Student: The target is an HTH gntR-type domain-containing protein, possibly just one domain of it. Its sequence is: MTFKAPDSLAEQIAHHLAERIIRGEMKPGERIQEQKVTLALNVSRGSVREALLILERRHLIAILPRRGAHVTELTEHNVRSLCTLMSELYILLGNAVAHGWRDSADMAPFLQIQQRLKEAFERQDIRMFVDESFSVMRAAYPFANNPYLQETVENLQPAMSRAYFLALEQRKAEMSEFLDLFQRLLVAVLARDLPQIRIVLMAYCQRSCDLVVAALTKA

The starting design is a 68-residue minibinder: RSKAANDRILARLKEAYEAARSDEDGAAGYLRLYREVSDPDDKKIIMQMSRLRYPEFLAELRAAIRAD

Predicted structure:
Amino acid sequence: MTFKAPDSLAEQIAHHLAERIIRGEMKPGERIQEQKVTLALNVSRGSVREALLILERRHLIAILPRRGAHVTELTEHNVRSLCTLMSELYILLGNAVAHGWRDSADMAPFLQIQQRLKEAFERQDIRMFVDESFSVMRAAYPFANNPYLQETVENLQPAMSRAYFLALEQRKAEMSEFLDLFQRLLVAVLARDLPQIRIVLMAYCQRSCDLVVAALTKA
Amino acid sequence: RSKAANDRILARLKEAYEAARSDEDGAAGYLRLYREVSDPDDKKIIMQMSRLRYPEFLAELRAAIRAD
Repeated sequence: MTFKAPDSLAEQIAHHLAERIIRGEMKPGERIQEQKVTLALNVSRGSVREALLILERRHLIAILPRRGAHVTELTEHNVRSLCTLMSELYILLGNAVAHGWRDSADMAPFLQIQQRLKEAFERQDIRMFVDESFSVMRAAYPFANNPYLQETVENLQPAMSRAYFLALEQRKAEMSEFLDLFQRLLVAVLARDLPQIRIVLMAYCQRSCDLVVAALTKA
Repeated sequence: RSKAANDRILARLKEAYEAARSDEDGAAGYLRLYREVSDPDDKKIIMQMSRLRYPEFLAELRAAIRAD
């Protein structure tokens, strides 16, 4: 039996706003007006302020003196910087799973995620595809057993989800390429092929980055 | 399960994969390996890798195993 505290009101507000930012409903550079959020959600200004601090920690907004809270810009430099770091963090997680799995039951959750990614692709459901792509990290954390790695990935993953959603919204056909990359990743992890894990995850992050940058020049 | 036991079945799967002349031949090689091993988890690992490496032949592999 484990105890989990319920999400605070601030965490619930942050989740709501994060979903809108990730899906591009709130545009890069868009100002977040506390008063508008308090009215729209029927919550206190204190709770909204706390939620904005959560969003800033998750790299979805920037809070600037006298300018307030703004949705973080998506620039080529920022996207490439994020992808460079995330590729190495994902490689650490992939290596941890490869080193740590002991029997077929340990790998089954990843195969179930692959099945759901196939379903999301068949339905052309970008939200489902993005959510399942990043549920892999939650499944991988127990193998790494590294609270600093987990905290770092969790804080950056919303920004990566935002970038990935933008990329796929512009190029839905690209879901099939990412599905192929995930299959190749699972082969490498099950085979404990660390060089191949690196190759595949670098390709995943490079492809994601290229698609996002291309989408930014079009928008 | 020990890392050494997994490494032994993984080495056999690698060898069969590298020896394969086509995906059909590779899937047949994995079926032969499945029939050869007795450990239930080795069999499950073979089927997991078959699903990933030879997805187009998975239905045939499952049918052949059921006929056994």

Where does it sit?

Tutor: On a mostly helical surface, where the target's hydrophobic Trp101, Leu111, Leu186, Val187 and Leu190 lie among polar residues such as Arg102, Ser104 and Arg192. The binder approaches mainly with helices 1 and 3. Any residue numbered above 68 is the target's, and the others we discuss are the binder's. All structures and outcomes here are computed, not measured.

Student: In helix 3, Lys44 touches Ser104, while Gln48 hydrogen-bonds to that residue's backbone and touches Leu111. How do glutamate in place of Lys44 and methionine in place of Gln48 affect recognition?

Tutor: Predicted recognition improves, and this mutant becomes the current lead. Glu44 hydrogen-bonds to Ser104, and Met48 trades the backbone bond for contact with Leu190. Elsewhere, Asp7 gains a salt bridge to Arg192 and Asp41 loses its bonds to Ser104. Methionine may suit the leucine-rich surface, but neither edit can be credited alone.

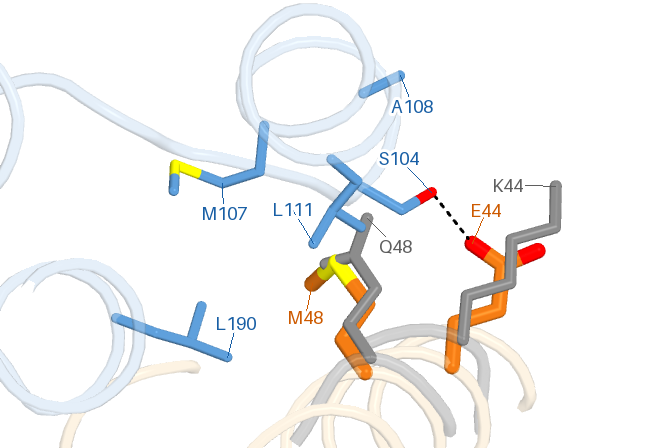
Glutamate replacing Lys44 and methionine replacing Gln48 near Ser104, Leu111 and Leu190, with old side chains gray, new ones orange and target residues blue. Each close-up shows one of several predicted models, with close polar atoms joined by dashes; some don't hold up in repeat predictions, and the text doesn't count them.

Student: Asn6 in helix 1 rests against Trp101 and hydrogen-bonds to the Arg102 backbone. Is serine in its place likely to reinforce the interaction?

Tutor: Yes, it is predicted to, and serine joins the earlier edits in the current lead. Ser6 keeps those contacts and Asp41 regains its bond to the Ser104 backbone, though Glu44 loses its hydrogen bond and Met48 leaves Leu190. The smaller side chain may let the binder settle better against the target's loop.

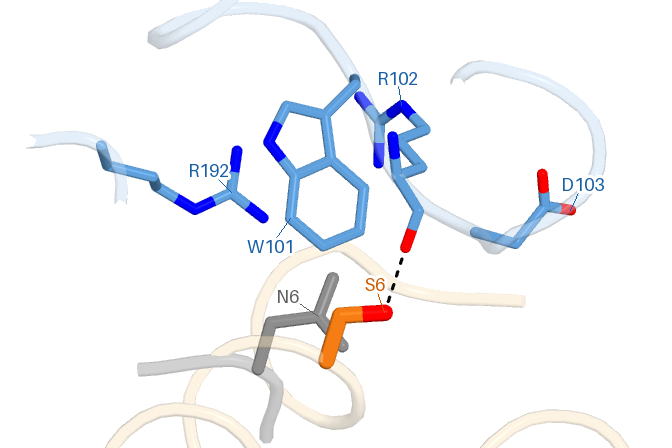
Serine replacing Asn6, beside target Trp101 and Arg102.

Student: I only have budget for mutants that improve binding. Leu52 in helix 3 lies against Leu186 and Val187, and Pro55 in helix 4 grazes Gln183. Does tyrosine in place of Leu52, with asparagine in place of Pro55, qualify?

Tutor: It doesn't; predicted binding falls sharply. Tyr52 adds contacts, including a hydrogen bond to Gln114, but Asn55 has no stable partner, and Ile45, Met48 and Arg51 lose contacts. The bulky ring may displace helix 3, or losing proline may alter helix 4.

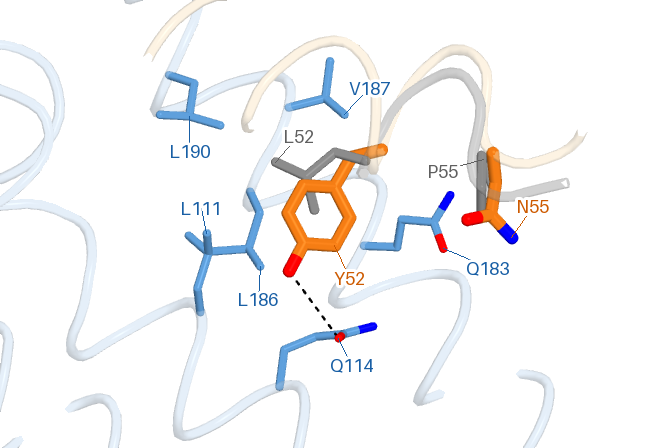
Tyrosine replacing Leu52 and asparagine replacing Pro55, near target Gln114, Gln183 and Leu186.

Student: Arg51 in helix 3 touches Leu111 and bonds to its backbone, near the like-charged Lys118. What happens to recognition with phenylalanine in place of Arg51 and valine in place of its neighbour Leu52?

Tutor: Modelled recognition suffers greatly. Phe51 meets Leu111 and Gln115, Val52 exchanges Val187 for Leu190, and Asp41 loses its bonds to Ser104. Shorter, branched valine may reseat the helix, though its effect isn't isolated.

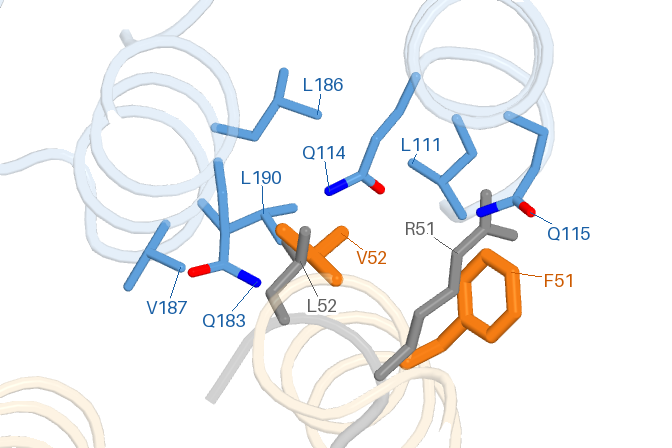
Phenylalanine replacing Arg51 and valine replacing Leu52, near target Leu111, Gln115 and Leu190.

Student: Also in helix 3, Ile45 contacts Trp101 and Ser104, and Arg53 contacts Val187. Would leucine in place of Ile45 and threonine in place of Arg53 reinforce the interaction?

Tutor: No, it is predicted to be badly undermined. Both new residues keep those partners, while Lys3 and Ser6 lose hydrogen bonds to the target's backbone. Altered side-chain shape may shift helix 1, but the local contacts don't explain the loss.

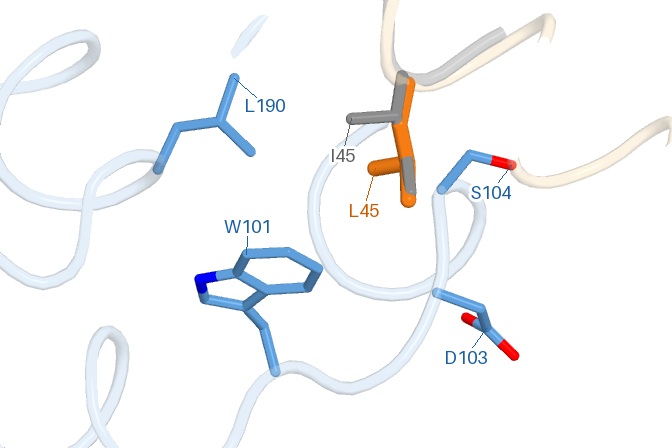
Leucine replacing Ile45, beside target Trp101 and Ser104.

Student: Ser2, in the opening loop, brushes Arg102. Lys3, in helix 1, hydrogen-bonds to His99 and lies against Arg192. Does threonine in place of Ser2, with methionine in place of Lys3, merit my budget?

Tutor: It doesn't; computed binding goes down. Neither new residue holds a lasting contact, and Asp7 loses its salt bridge, despite new backbone bonds to Arg102. Losing lysine's anchorage may contribute.

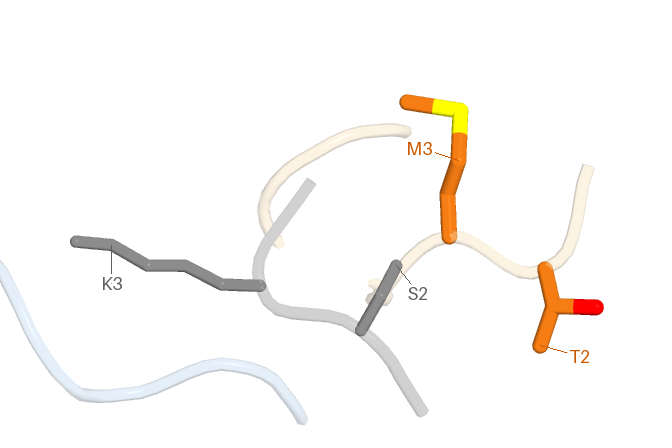
Threonine replacing Ser2 and methionine replacing Lys3, with the old binder laid onto the new pose.

Student: How does recognition respond to just serine in place of Lys3, the partner of His99 and Arg192?

Tutor: It suffers severely in the prediction. Ser3 only skims Arg102 and Arg192, and Arg1 leaves Asp103. Serine removes a like-charge pairing, but seems too short to span His99 and Arg192.

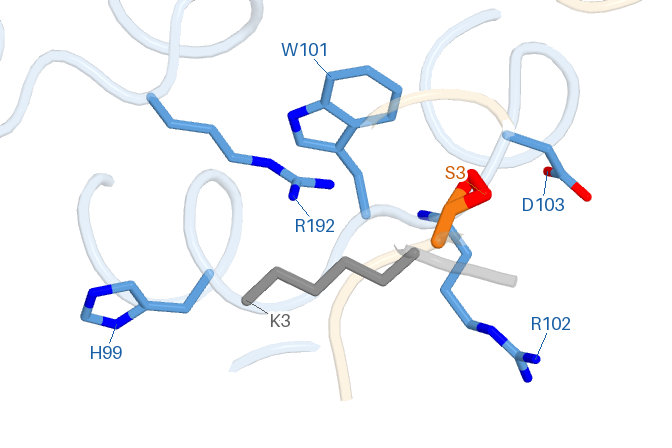
Serine replacing Lys3, near target His99, Arg102 and Arg192.

Student: Is the interaction likely to be reinforced by tyrosine in place of that same Lys3, plus methionine in place of Arg51 beside Leu111?

Tutor: No, it is expected to stay about as it is, so the current lead stands. Tyr3 contacts His99, Arg102 and Arg192, while Met51 just grazes Gln115. The ring plausibly substitutes for lysine's reach.

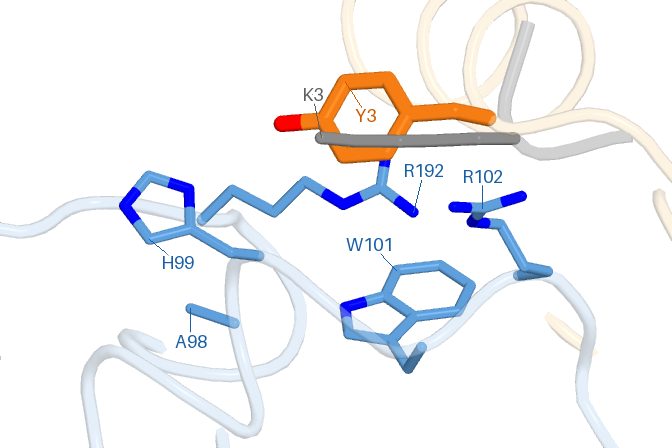
Tyrosine replacing Lys3, near target His99, Arg102 and Arg192.

Student: Does glutamine in place of Arg51, which bonds to the Leu111 backbone, qualify for my budget?

Tutor: It doesn't; predicted binding is flat. Gln51 makes only glancing contact with Leu111, Gln114 and Gln115. Arginine's bond may be worth little, or be offset by repulsion from Lys118.

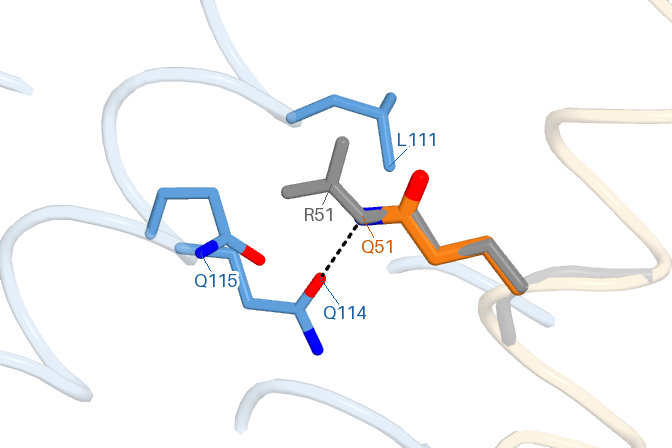
Glutamine replacing Arg51, near target Leu111, Gln114 and Gln115.

Student: With Arg51 against Leu111 and Pro55 skimming Gln183, I wonder how lysine in place of Arg51 and leucine in place of Pro55 affect recognition.

Tutor: Predicted recognition drops steeply. Lys51 finds no stable partner and Leu55 rests on Gln183. Tyr17 and Met49 gain contact with Val187, but Lys3 loses contacts with His99 and Arg192. Since position 51 tolerates glutamine, I suspect the loss of proline's backbone constraint, though that remains unproven.

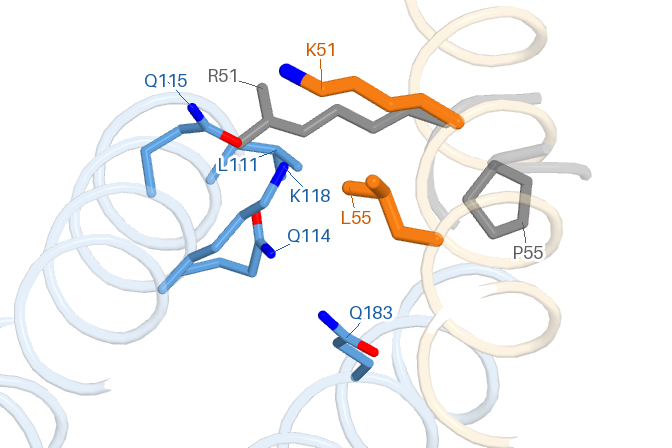
Lysine replacing Arg51 and leucine replacing Pro55, near target Leu111, Lys118 and Gln183.

Student: Would tyrosine in place of Arg51, at that Leu111 contact, reinforce the interaction?

Tutor: No, the prediction leaves it essentially unchanged. Tyr51 lies against Leu111 and Gln114 without the backbone bond, again suggesting that this bond is dispensable.

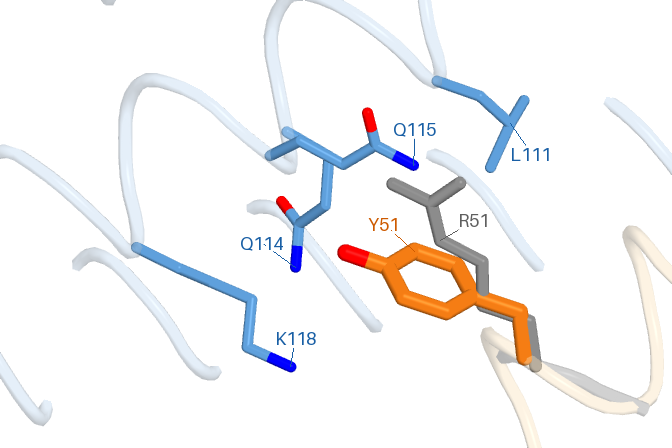
Tyrosine replacing Arg51, near target Leu111 and Gln114.

Student: Lys3 spans His99 and Arg192, and Arg53 touches Val187. Should I spend on aspartate in place of Lys3 with histidine in place of Arg53?

Tutor: No; expected binding is far weaker. Asp3 forms a salt bridge with Arg102 instead, and His53 merely brushes Gln183. Lys14 gains a salt bridge to Asp193, but Ser6 loses its hold on Trp101 and Arg102. The new charge pairs may draw helix 1 out of position, though losing Val187 could also matter.

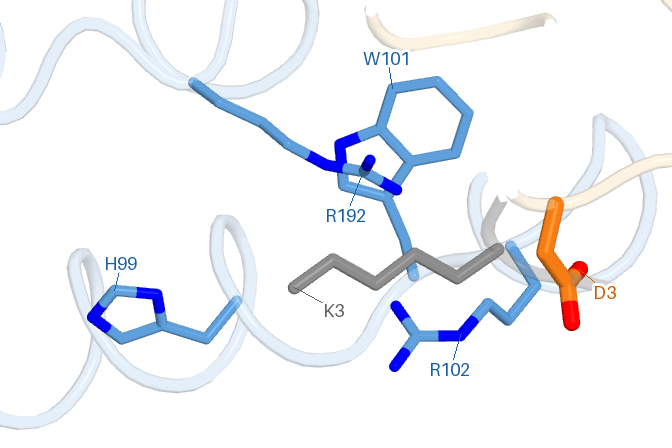
Aspartate replacing Lys3, near target His99, Arg102 and Arg192.

Student: Ile45 sits against Trp101 and Ser104. What does aspartate in its place do to recognition?

Tutor: Computed recognition suffers heavily. Asp45 still touches Trp101, but Lys3 and Ser6 lose their bonds to the target's backbone. Burying a charge against tryptophan is probably costly, and the earlier leucine mutant hints that shape matters too.

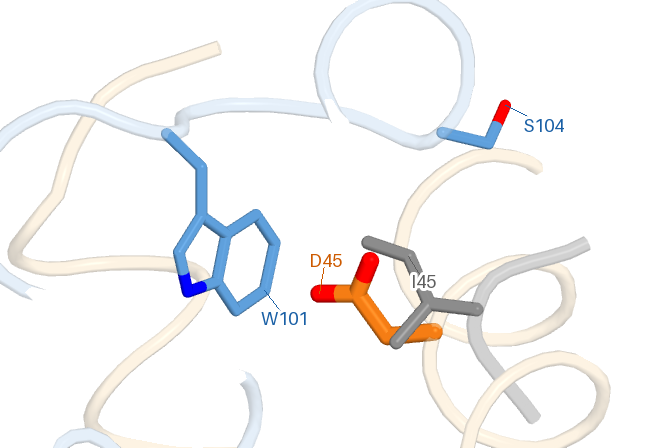
Aspartate replacing Ile45, beside target Trp101 and Ser104.

Student: Ser2 only brushes Arg102. Is glutamate in its place likely to reinforce the interaction?

Tutor: No, it is predicted to undermine it. Glu2 still only grazes Arg102, forming no salt bridge, and Met49 gains contact with Val187. These contacts don't explain the decline.

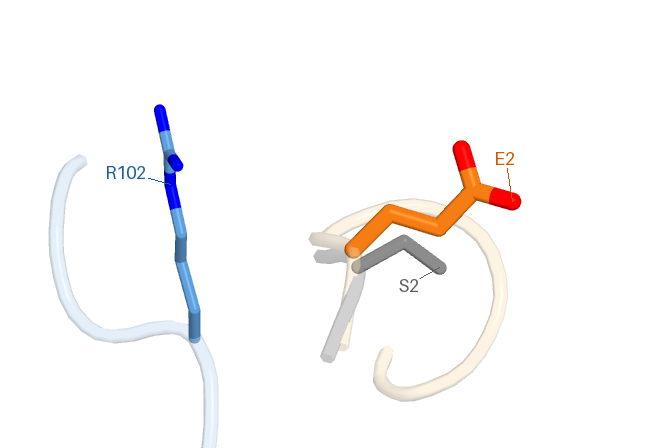
Glutamate replacing Ser2, near target Arg102.

Student: Asp41 in helix 3 touches Asp103 and hydrogen-bonds to Ser104. Does glutamate in place of Asp41, with aspartate in place of Ser2 near Arg102, earn a share of my budget?

Tutor: It doesn't; modelled binding is about level. Asp2 has no lasting contact, while Glu41 keeps the Ser104 bonds despite sitting near the like-charged Asp103. Preserving those bonds may be what makes the longer acid acceptable.

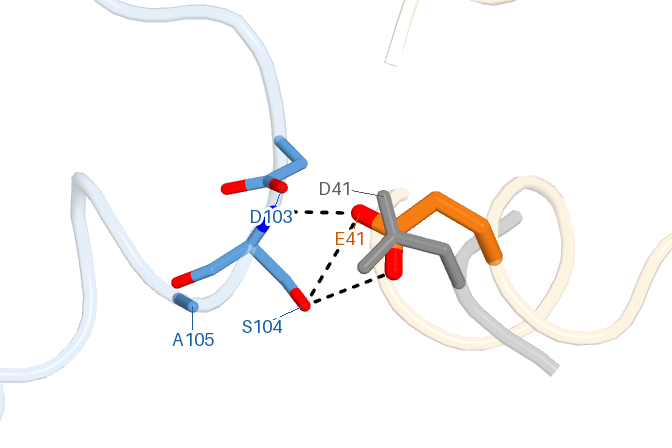
Glutamate replacing Asp41, beside target Asp103 and Ser104.

Student: Which design comes out best overall?

Tutor: The one carrying Ser6, Glu44 and Met48. It is predicted to bind far better than the start, with a confidently modelled interface: RSKAASDRILARLKEAYEAARSDEDGAAGYLRLYREVSDPDDKEIIMMMSRLRYPEFLAELRAAIRAD

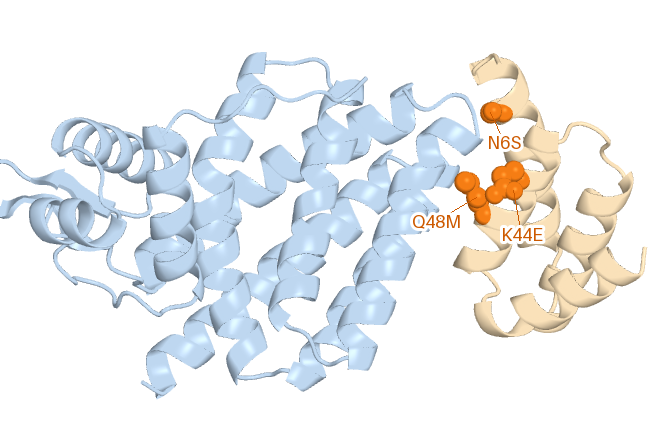
The final complex, with the target pale blue, the binder pale orange and side chains that differ from the start as orange spheres.

Student: So what does this target want from a binder?

Tutor: The predictions favor a hydrophobic face, with Leu10 and Ile45 on Trp101, Met48 on Met107, Ala108 and Leu111, Met49 on Leu190 and Ala191, and Leu52 on Leu186 and Val187. Around it, they favor small, polar Ser6 at the Arg102 backbone, Asp7 paired with Arg192, an acid at 41 bonding to Ser104, and a residue at 3 that reaches both His99 and Arg192, as lysine and tyrosine do. Position 51 accepts glutamine or tyrosine without gain.

They disfavor serine at 3, aspartate at 45 and glutamate at 2. They also support keeping Leu52, Arg53 and Pro55, although that evidence comes only from paired edits.